# Mutating a minibinder against a DUF4304 protein

The target is a DUF4304 domain-containing protein from Pseudomonadota.

Target sequence: MEREKIDAALKEHVIPILRSMGFKGSPPHFRRNTGQQIDLITFQFDRHGGGFAIEVAVSPAEGVTMSWGEQIPPTKVVAAHLHPNKRIRLGAVMGGDHWFRYDNKGNSTTRFADTAREVQPYLSGEASDHWAKGPLPDTKSS

Starting binder sequence: SYFEYLSDDFEEFFDYLFRILERLERKYGKSAEVTRDTRNYIKDYLAAYGLDYDRAYYDWRYYRR

The two are predicted to dock like this:
């Protein structure tokens, strides 16, 4: 029920912005293939409801080769295939988590739209800053 | 389970990672380079979220599907 309402709010207030930026896909995963790299964004919904977190990452244009040899192609790569040290959670500051909550606004009739709109400045700000860095280098071992 | 408070996607992804690790252990042995590298990858992945490898692996094995 509330999950459907937040999905609808994201579809109205967030997904069109991602589309205008060139992203393709549907919740929870979106990709923007620039030819030089693949920009990634993933919505992670709280298992108990009430909020979601957002991770962004960048894949090399050819996709990702996992440590066991599996090749993840450009059309299937998602943020989880990038090691956490190569991606960020939007809004997290210095070792914290950040959840966009719709369960902390009382009985507001606009709480779902309000929560979705909180995402918008992060797309043009922190997320875009991260994607602009390109694929982050691997450490030599590990 | 130990992963219960992250997300369904992370729980599924760690299940996938541990299944890969066990397959590598069976095929190449626990001491093989690819097996050790994969185990270290998983340890580093968990550590990035403040999670302990031994607790996560034990929990996964106890509840694995």
């Amino acid at each position: 029920m509330e999950r459907e309402k937040i999905d609808a709010a994201l579809k109205e207030h967030v997904i069109p912005i991602l589309r205008s930026m060139g992203f393709k896909g549907s919740p929870p995963h979106f990709r923007r293939n620039t030819g030089q790299q693949i920009d990634l964004i993933t919505f992670q919904f709280d298992r108990h409801g009430g909020g979601f977190a957002i991770e962004v990452a960048v894949s090399p244009a050819e996709g990702v080769t996992m440590s066991w040899g599996e090749q993840i192609p450009p059309t299937k790569v998602v943020a989880a295939h990038l090691h956490p040290n190569k991606r960020i959670r939007l809004g997290a500051v210095m070792g914290g988590d950040h959840w966009f909550r719709y369960d902390n606004k009382g009985n507001s009739t606009t709480r779902f739209a309000d929560t979705a709109r909180e995402v918008q400045p992060y797309l043009s700000g922190e997320a875009s800053d991260h994607w602009a860095k390109g694929p982050l280098p691997d450490t030599k071992s590990s | 389970s130990y992963f219960e408070y992250l997300s369904d996607d992370f729980e599924e992804f760690f299940d996938y990672l541990f299944r890969i690790l066990e397959r590598l252990e069976r095929k190449y042995g626990k001491s093989a380079e690819v097996t050790r590298d994969t185990r270290n990858y998983i340890k580093d992945y968990l550590a990035a979220y403040g999670l302990d490898y031994d607790r996560a692996y034990y929990d996964w094995r106890y509840y694995r599907r």

All structures and binding outcomes here are a computer model's predictions, not measurements.

## Round 1: E4D

E4D leaves predicted binding about the same, so the starting design stays. In a loop near the binder's N-terminus, Glu4 only grazes the target's Arg47 and His48. The shorter Asp4 forms a salt bridge with Arg47 and a backbone hydrogen bond to His48, but binder Asp8 stops packing against Arg47. The gains and the loss may cancel.

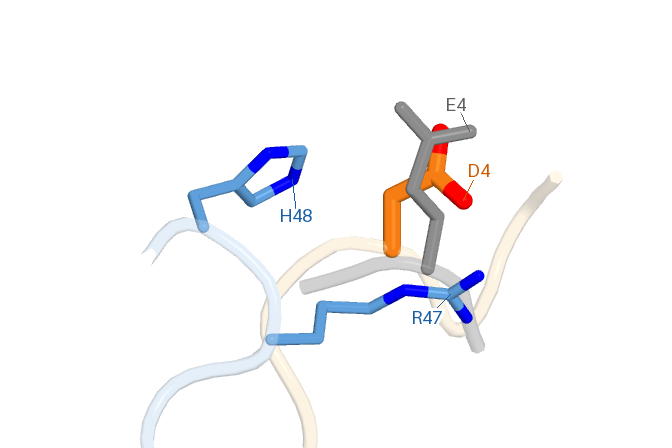
E4D, with the old side chain in gray, the new one in orange, and target Arg47 and His48 in blue. Only one of the repeated predictions is pictured each time, with dashes for its possible hydrogen bonds; the discussion ignores those that don't recur across predictions.

## Round 2: Y16I

Y16I ranks lower than the starting design and is dropped. On the binder's first helix, Tyr16 rests against target Trp68 and hydrogen-bonds to target Glu70. Isoleucine has neither the aromatic ring nor the hydroxyl, which may explain the decline, but the mutant's modelled placement is too uncertain to show its contacts.

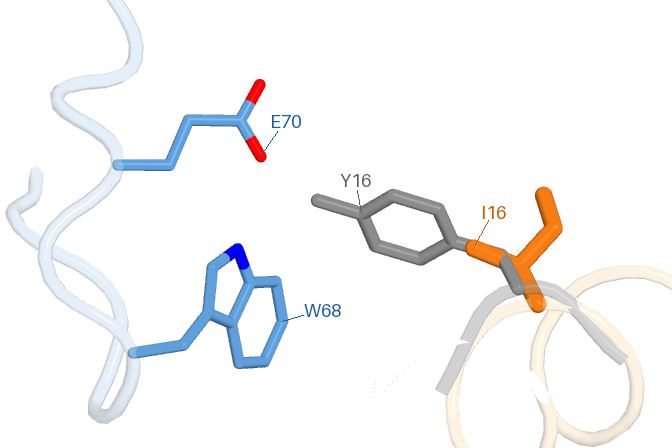
Y16I beside target Trp68 and Glu70.

## Round 3: E11M

With E11M, predicted binding is stronger, and this becomes the best design so far. Glu11, on the binder's first helix, forms a salt bridge with target Arg47, whereas Met11 packs against that residue. Arginine has a hydrocarbon stem as well as a charged tip, so a flexible nonpolar side chain is a plausible alternative partner.

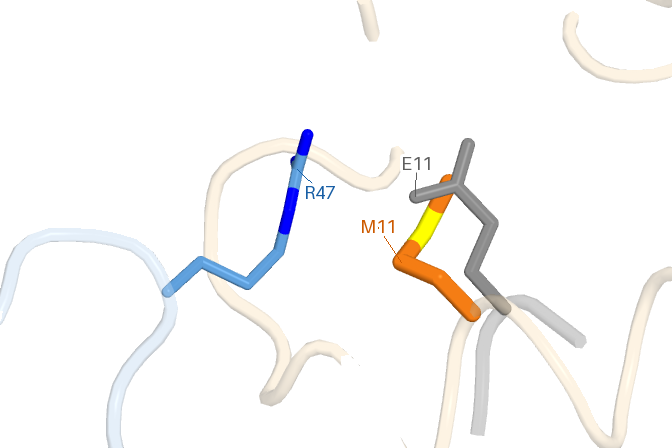
E11M beside target Arg47.

## Round 4: M11H/Y16S

M11H/Y16S scores below the best design so far and is set aside. On the first helix, His11 hardly reaches target Arg47, where methionine packed. Ser16 has no stable hold on the target, giving up tyrosine's contacts with Trp68 and Glu70. Binder Asp44 also loses its packing against target His83. Both mutations remove contacts, so either could be responsible.

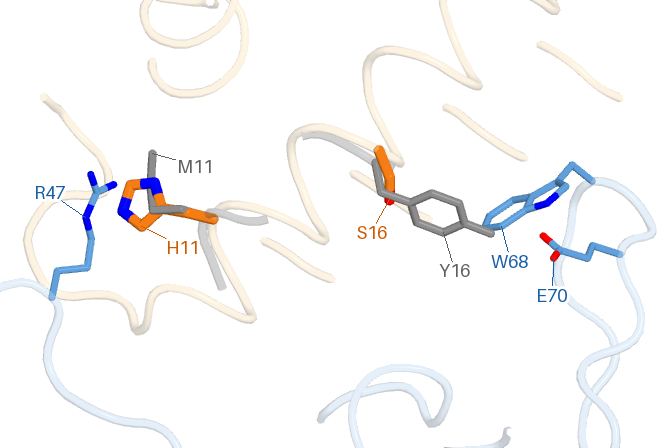
M11H/Y16S with target Arg47, Trp68 and Glu70.

## Round 5: Y41F

Y41F weakens predicted binding, so the E11M design remains the best so far. Tyr41, on the binder's second helix, lies against the target's Met66, Trp68 and His83. Phe41 keeps Met66 and His83 but loses Trp68.

Nearby, binder Asp44 gains a hydrogen bond to target His83, while binder Tyr45 loses its bond to the backbone of target Ala80 and binder Tyr49 comes off target Pro84. In this setting, removing a hydroxyl seems to disturb the fit along the helix.

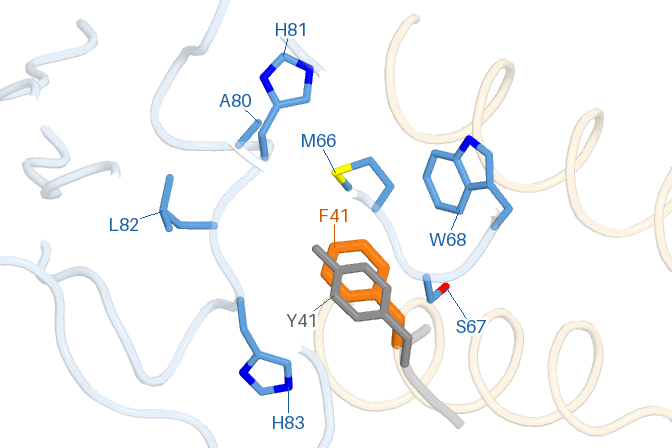
Y41F among target Met66, Trp68, Ala80 and His83.

## Round 6: Y45S

Y45S ranks far higher, making E11M/Y45S the best design so far. On the second helix, Tyr45 packs against the target's His83 and Pro84, hydrogen-bonds to Arg87 and the Ala80 backbone, and bonds to His83 through its own backbone. Ser45 keeps only the bond to Arg87.

Other binder residues gain contacts: Tyr41 now hydrogen-bonds to the backbone of target Ala80, Asp44 bonds to target His83, and Phe10 meets target Thr42. Packing is lost between binder Ser7, Tyr16 and Tyr49 and target Gln44, Trp68 and Pro84, respectively. One reading is that tyrosine crowds this site despite its many contacts, and that serine lets its neighbors settle.

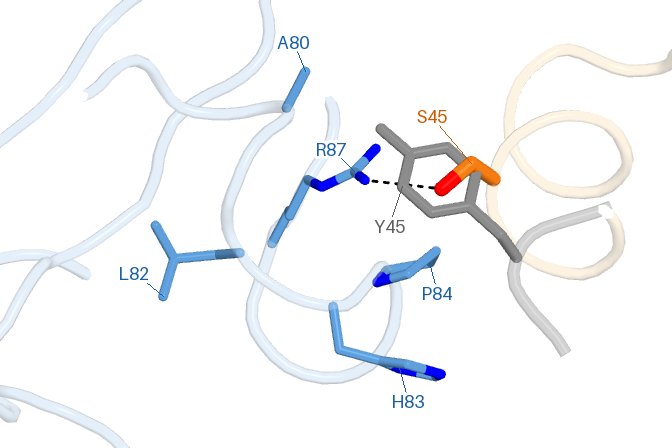
Y45S with target Ala80, His83, Pro84 and Arg87.

## Round 7: M11E

The reversion M11E ranks about level with the best design so far, and Met11 is retained. Packing against target Arg47 gives way to the original salt bridge. Methionine's advantage in round 3 is no longer evident with Ser45 in the binder, suggesting that it depends on the rest of the interface.

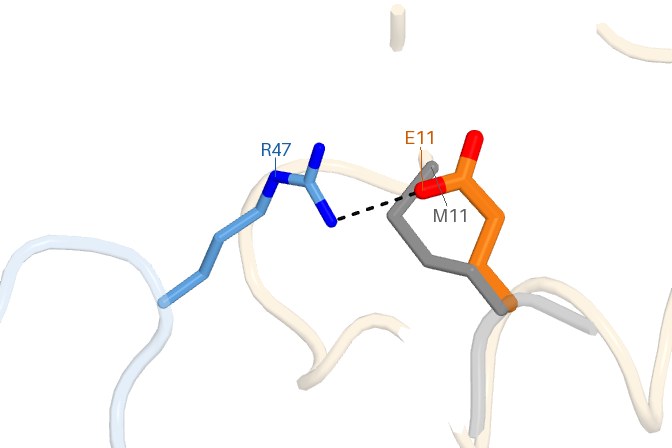
M11E beside target Arg47.

## Round 8: L6D/Y16K

L6D/Y16K is less likely to bind, by the model, and is not kept. In the binder's N-terminal loop, Leu6 skims the target's Gln44, Phe45 and Arg47, while Asp6 packs against Arg47. On the first helix, Lys16 replaces tyrosine's hydrogen bond to target Glu70 with a salt bridge.

These contacts look reasonable and do not explain the decline. Stripping water from charged groups may cost more than the new interactions return, but the two mutations cannot be judged separately.

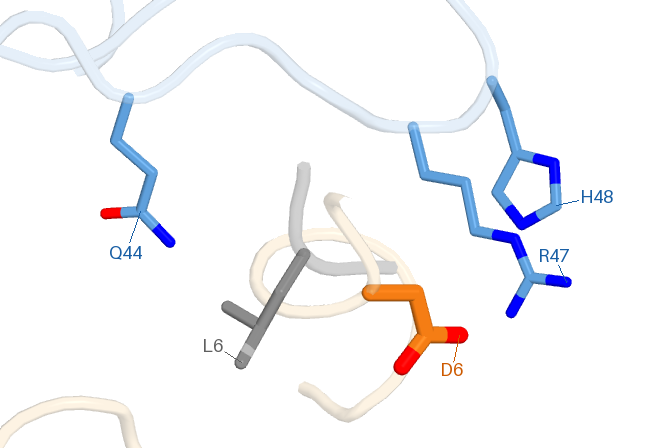
L6D with target Gln44, Arg47 and His48.

## Round 9: S45Q

Predicted binding is weaker with S45Q, so serine stays on the second helix. Gln45 preserves the hydrogen bond to target Arg87, adds bonds to the target backbone at Ala80 and Leu82, and packs against Pro84. Binder Asp44 loses its own contact with that proline. Like tyrosine, glutamine touches more of the target yet fares worse than serine, which supports the idea that space here is limited.

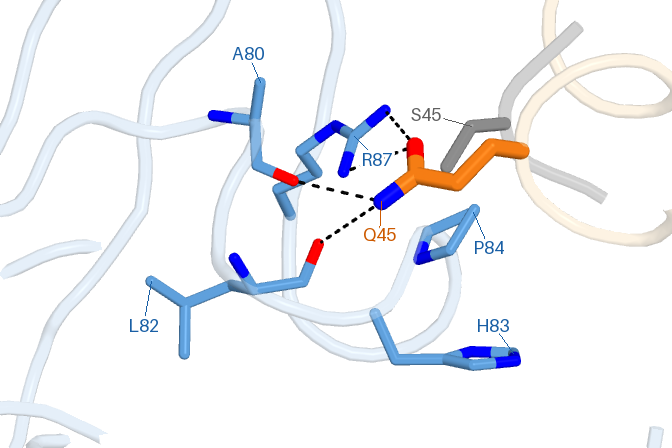
S45Q with target Ala80, Leu82, Pro84 and Arg87.

## Round 10: L6R/L17W

L6R/L17W scores far below the best design so far and is discarded. In the loop, Arg6 replaces a loosely engaged leucine and brings a positive charge close to target Arg89. On the first helix, Leu17 sits against target Trp68, but the larger Trp17 makes only glancing contact with it and with target Ala80. Binder Phe10 also leaves target Thr42. Charge repulsion and poorer packing are both plausible causes.

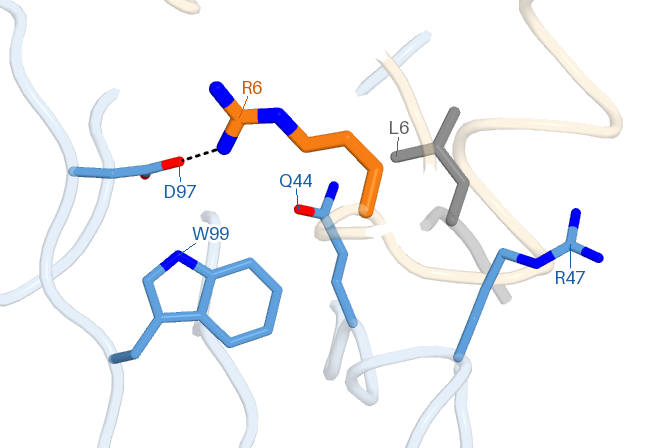
L6R with target Gln44, Arg47, Asp97 and Trp99.

## Round 11: E4Y/S45Y

E4Y/S45Y ranks lower, and neither mutation is carried forward. In the loop, Tyr4 packs against target His48 in place of glutamate's backbone hydrogen bond to target Arg47. Binder Tyr45 recovers its contacts with the target's Ala80, His83 and Pro84 while still bonding to Arg87.

The binder shifts as well. Its Tyr16, Tyr41 and Tyr49 gain packing, but its Phe10 and Leu24 come off target Thr42 and Trp68, and its Thr38 loses a hydrogen bond to target Ser67. The result fits a preference for a small residue at position 45, although E4Y may contribute.

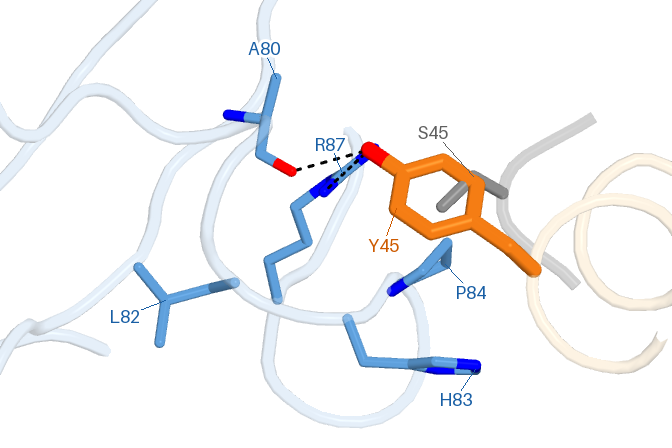
S45Y with target Ala80, His83, Pro84 and Arg87.

## Round 12: F10Q/Y41F

F10Q/Y41F strengthens predicted binding, and both mutations join the best design so far. On the first helix, Phe10 packs against the target's Thr42 and Gln44. Gln10 gives up Thr42 but both packs against and hydrogen-bonds to Gln44, a natural pairing of amides.

On the second helix, Phe41 keeps the target's Met66 and His83 and gains His81 and Leu82. It loses tyrosine's contacts with Trp68, Pro84 and the Ala80 backbone. Y41F alone ranks lower in round 5, so either Gln10 outweighs its cost or phenylalanine fits better beside binder Ser45. This round cannot separate those possibilities.

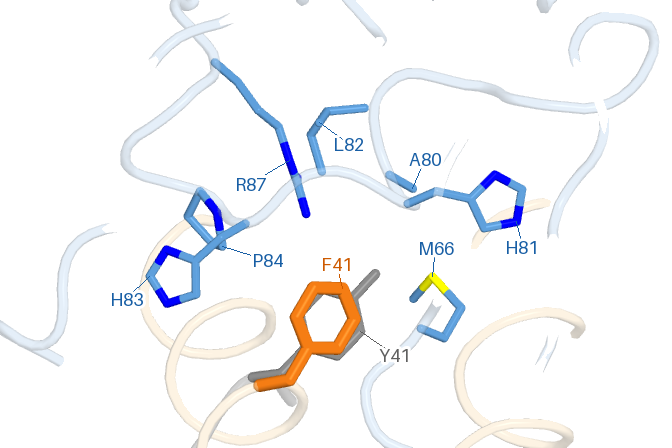
Y41F among target Met66, Ala80, His81, Leu82, His83 and Pro84.

## Round 13: V34I

V34I makes no clear difference to predicted binding, so valine stays. On the second helix, Val34 sits at the edge of contact with the target's Ser67 and Trp68, and the longer Ile34 reaches Trp68. Binder Ser7 and Tyr49 gain contacts with target Gln44, and Tyr49 also meets target Arg89. Binder Gln10 loses its hydrogen bond to Gln44, perhaps offsetting these gains.

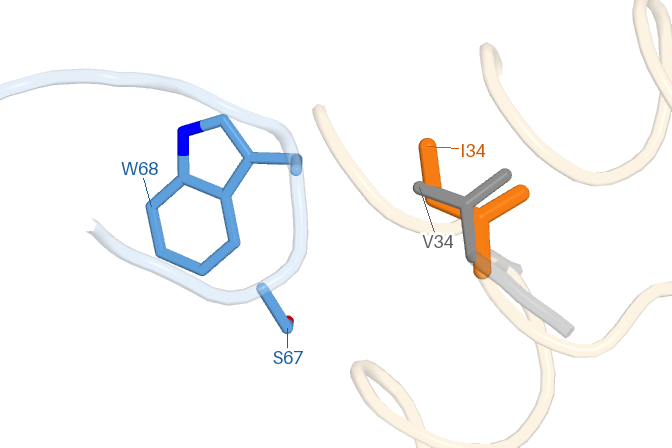
V34I beside target Ser67 and Trp68.

## Round 14: S7D/T38D

By the model, S7D/T38D is less likely to bind, and the pair is dropped. In the loop, Ser7 brushes the target's Phe45 and Arg47, whereas Asp7 hydrogen-bonds to the Phe45 backbone. On the second helix, Asp38 keeps threonine's bond to target Ser67 and packing against target Trp68, adding packing with Ser67 and a bond to the Trp68 backbone. That tryptophan gains binder Tyr16 as a partner but loses binder Leu24.

The added bonds do not account for the result. Partly burying a carboxylate without a positive partner could be costly at either site.

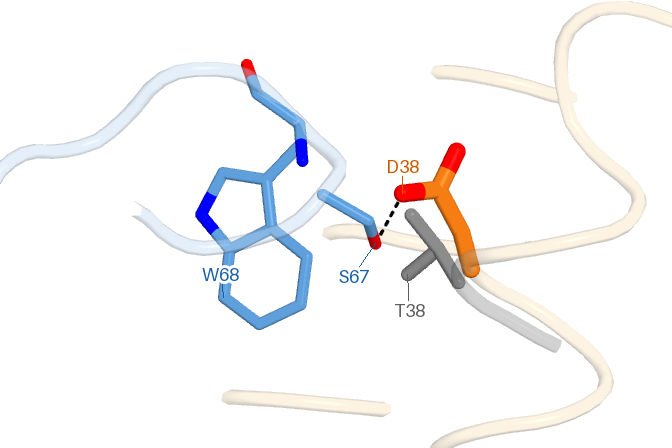
T38D beside target Ser67 and Trp68.

## Round 15: I20Y

Predicted binding is far weaker with I20Y, which is rejected. On the first helix, both Ile20 and Tyr20 pack against target Trp68. Binder Tyr16 and Val34 now touch that ring too, while binder Gln10 loses its hydrogen bond to target Gln44. That bond also disappears in round 13 without penalty, so the contacts alone do not explain so large a fall. Tyrosine may be too bulky for the space beside Trp68.

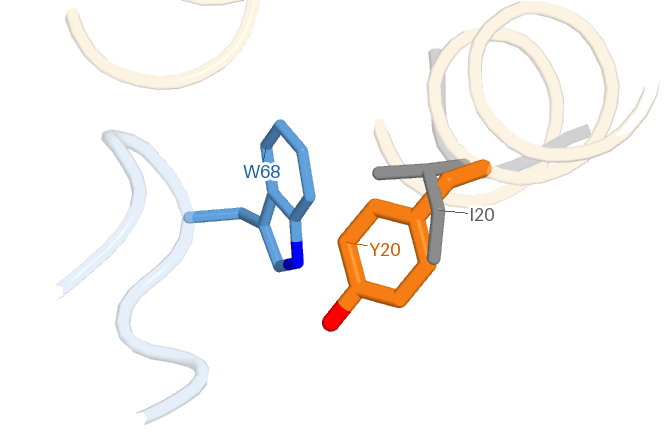
I20Y beside target Trp68.

## Round 16: D8E/V34I

D8E/V34I scores on a par with the best design so far and is not adopted. On the first helix, Glu8 scarcely meets target Arg47, losing aspartate's salt bridge. Binder Ile34 again reaches target Trp68. Binder Ser7 and Tyr49 gain packing against target Gln44 and Arg89, respectively, and binder Gln10 loses its bond to Gln44. Since V34I alone is also neutral, the salt bridge appears dispensable here.

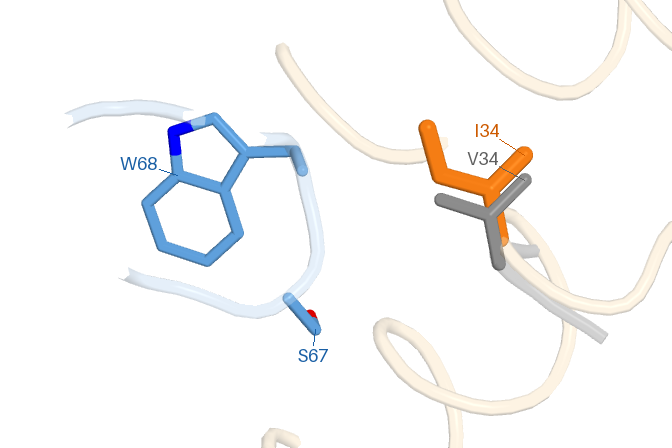
V34I with target Ser67 and Trp68.

## Round 17: I20T

With I20T the ranking is essentially unchanged, and isoleucine is retained. Binder Thr20 still packs against target Trp68. As with I20Y, binder Tyr16 and Val34 gain contact with that ring and binder Gln10 loses its bond to target Gln44, which binder Ser7 now touches. Similar contact changes thus accompany very different outcomes. Threonine and isoleucine are both compact and beta-branched, so size and shape probably matter more here than polarity.

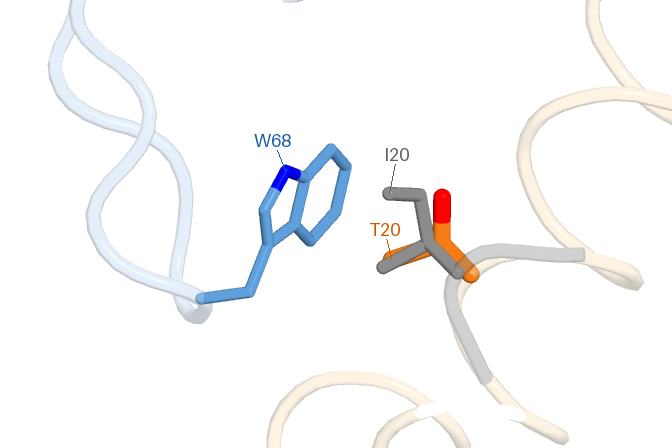
I20T beside target Trp68.

## What this target wants from a binder

The best design overall is F10Q/E11M/Y41F/Y45S, from round 12. It ranks far higher than the start, and its interface is predicted with confidence.

Final binder sequence: SYFEYLSDDQMEFFDYLFRILERLERKYGKSAEVTRDTRNFIKDSLAAYGLDYDRAYYDWRYYRR

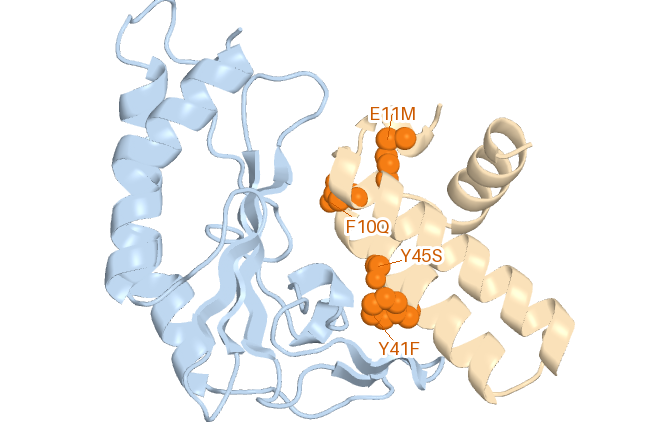
The final complex, with the target in pale blue, the binder in pale orange, and the F10Q/E11M/Y41F/Y45S side chains as orange spheres.

On the second helix, the predictions most clearly favor a small polar residue at position 45, where serine bonds to target Arg87 and outranks tyrosine and glutamine. Around it, binder Phe41 lies against target Met66 and His81 through His83, binder Asp44 and Ala48 cover target Pro84, and binder Tyr49 bonds to target Glu55 and Arg87. Phe41 is favored only in a design that also has Ser45 and Gln10, the partner of target Gln44.

Target Trp68 is surrounded by binder Leu17, Ile20, Leu24 and Thr38. The predictions favor moderately sized, uncharged side chains here, with isoleucine or threonine at position 20. They also favor keeping binder Tyr16, which bonds to target Glu70. Target Arg47 is more accommodating, accepting methionine or glutamate at binder position 11 once Ser45 is present.

The clearest things to avoid, by the model, are larger side chains at positions 20 and 45 and the loss of Tyr16. Arginine at 6, tryptophan at 17 and aspartate at 6, 7 or 38 are also suspect, although each appears only alongside another mutation. Overall, the predictions favor side chains that fit the available space, even when they make fewer contacts.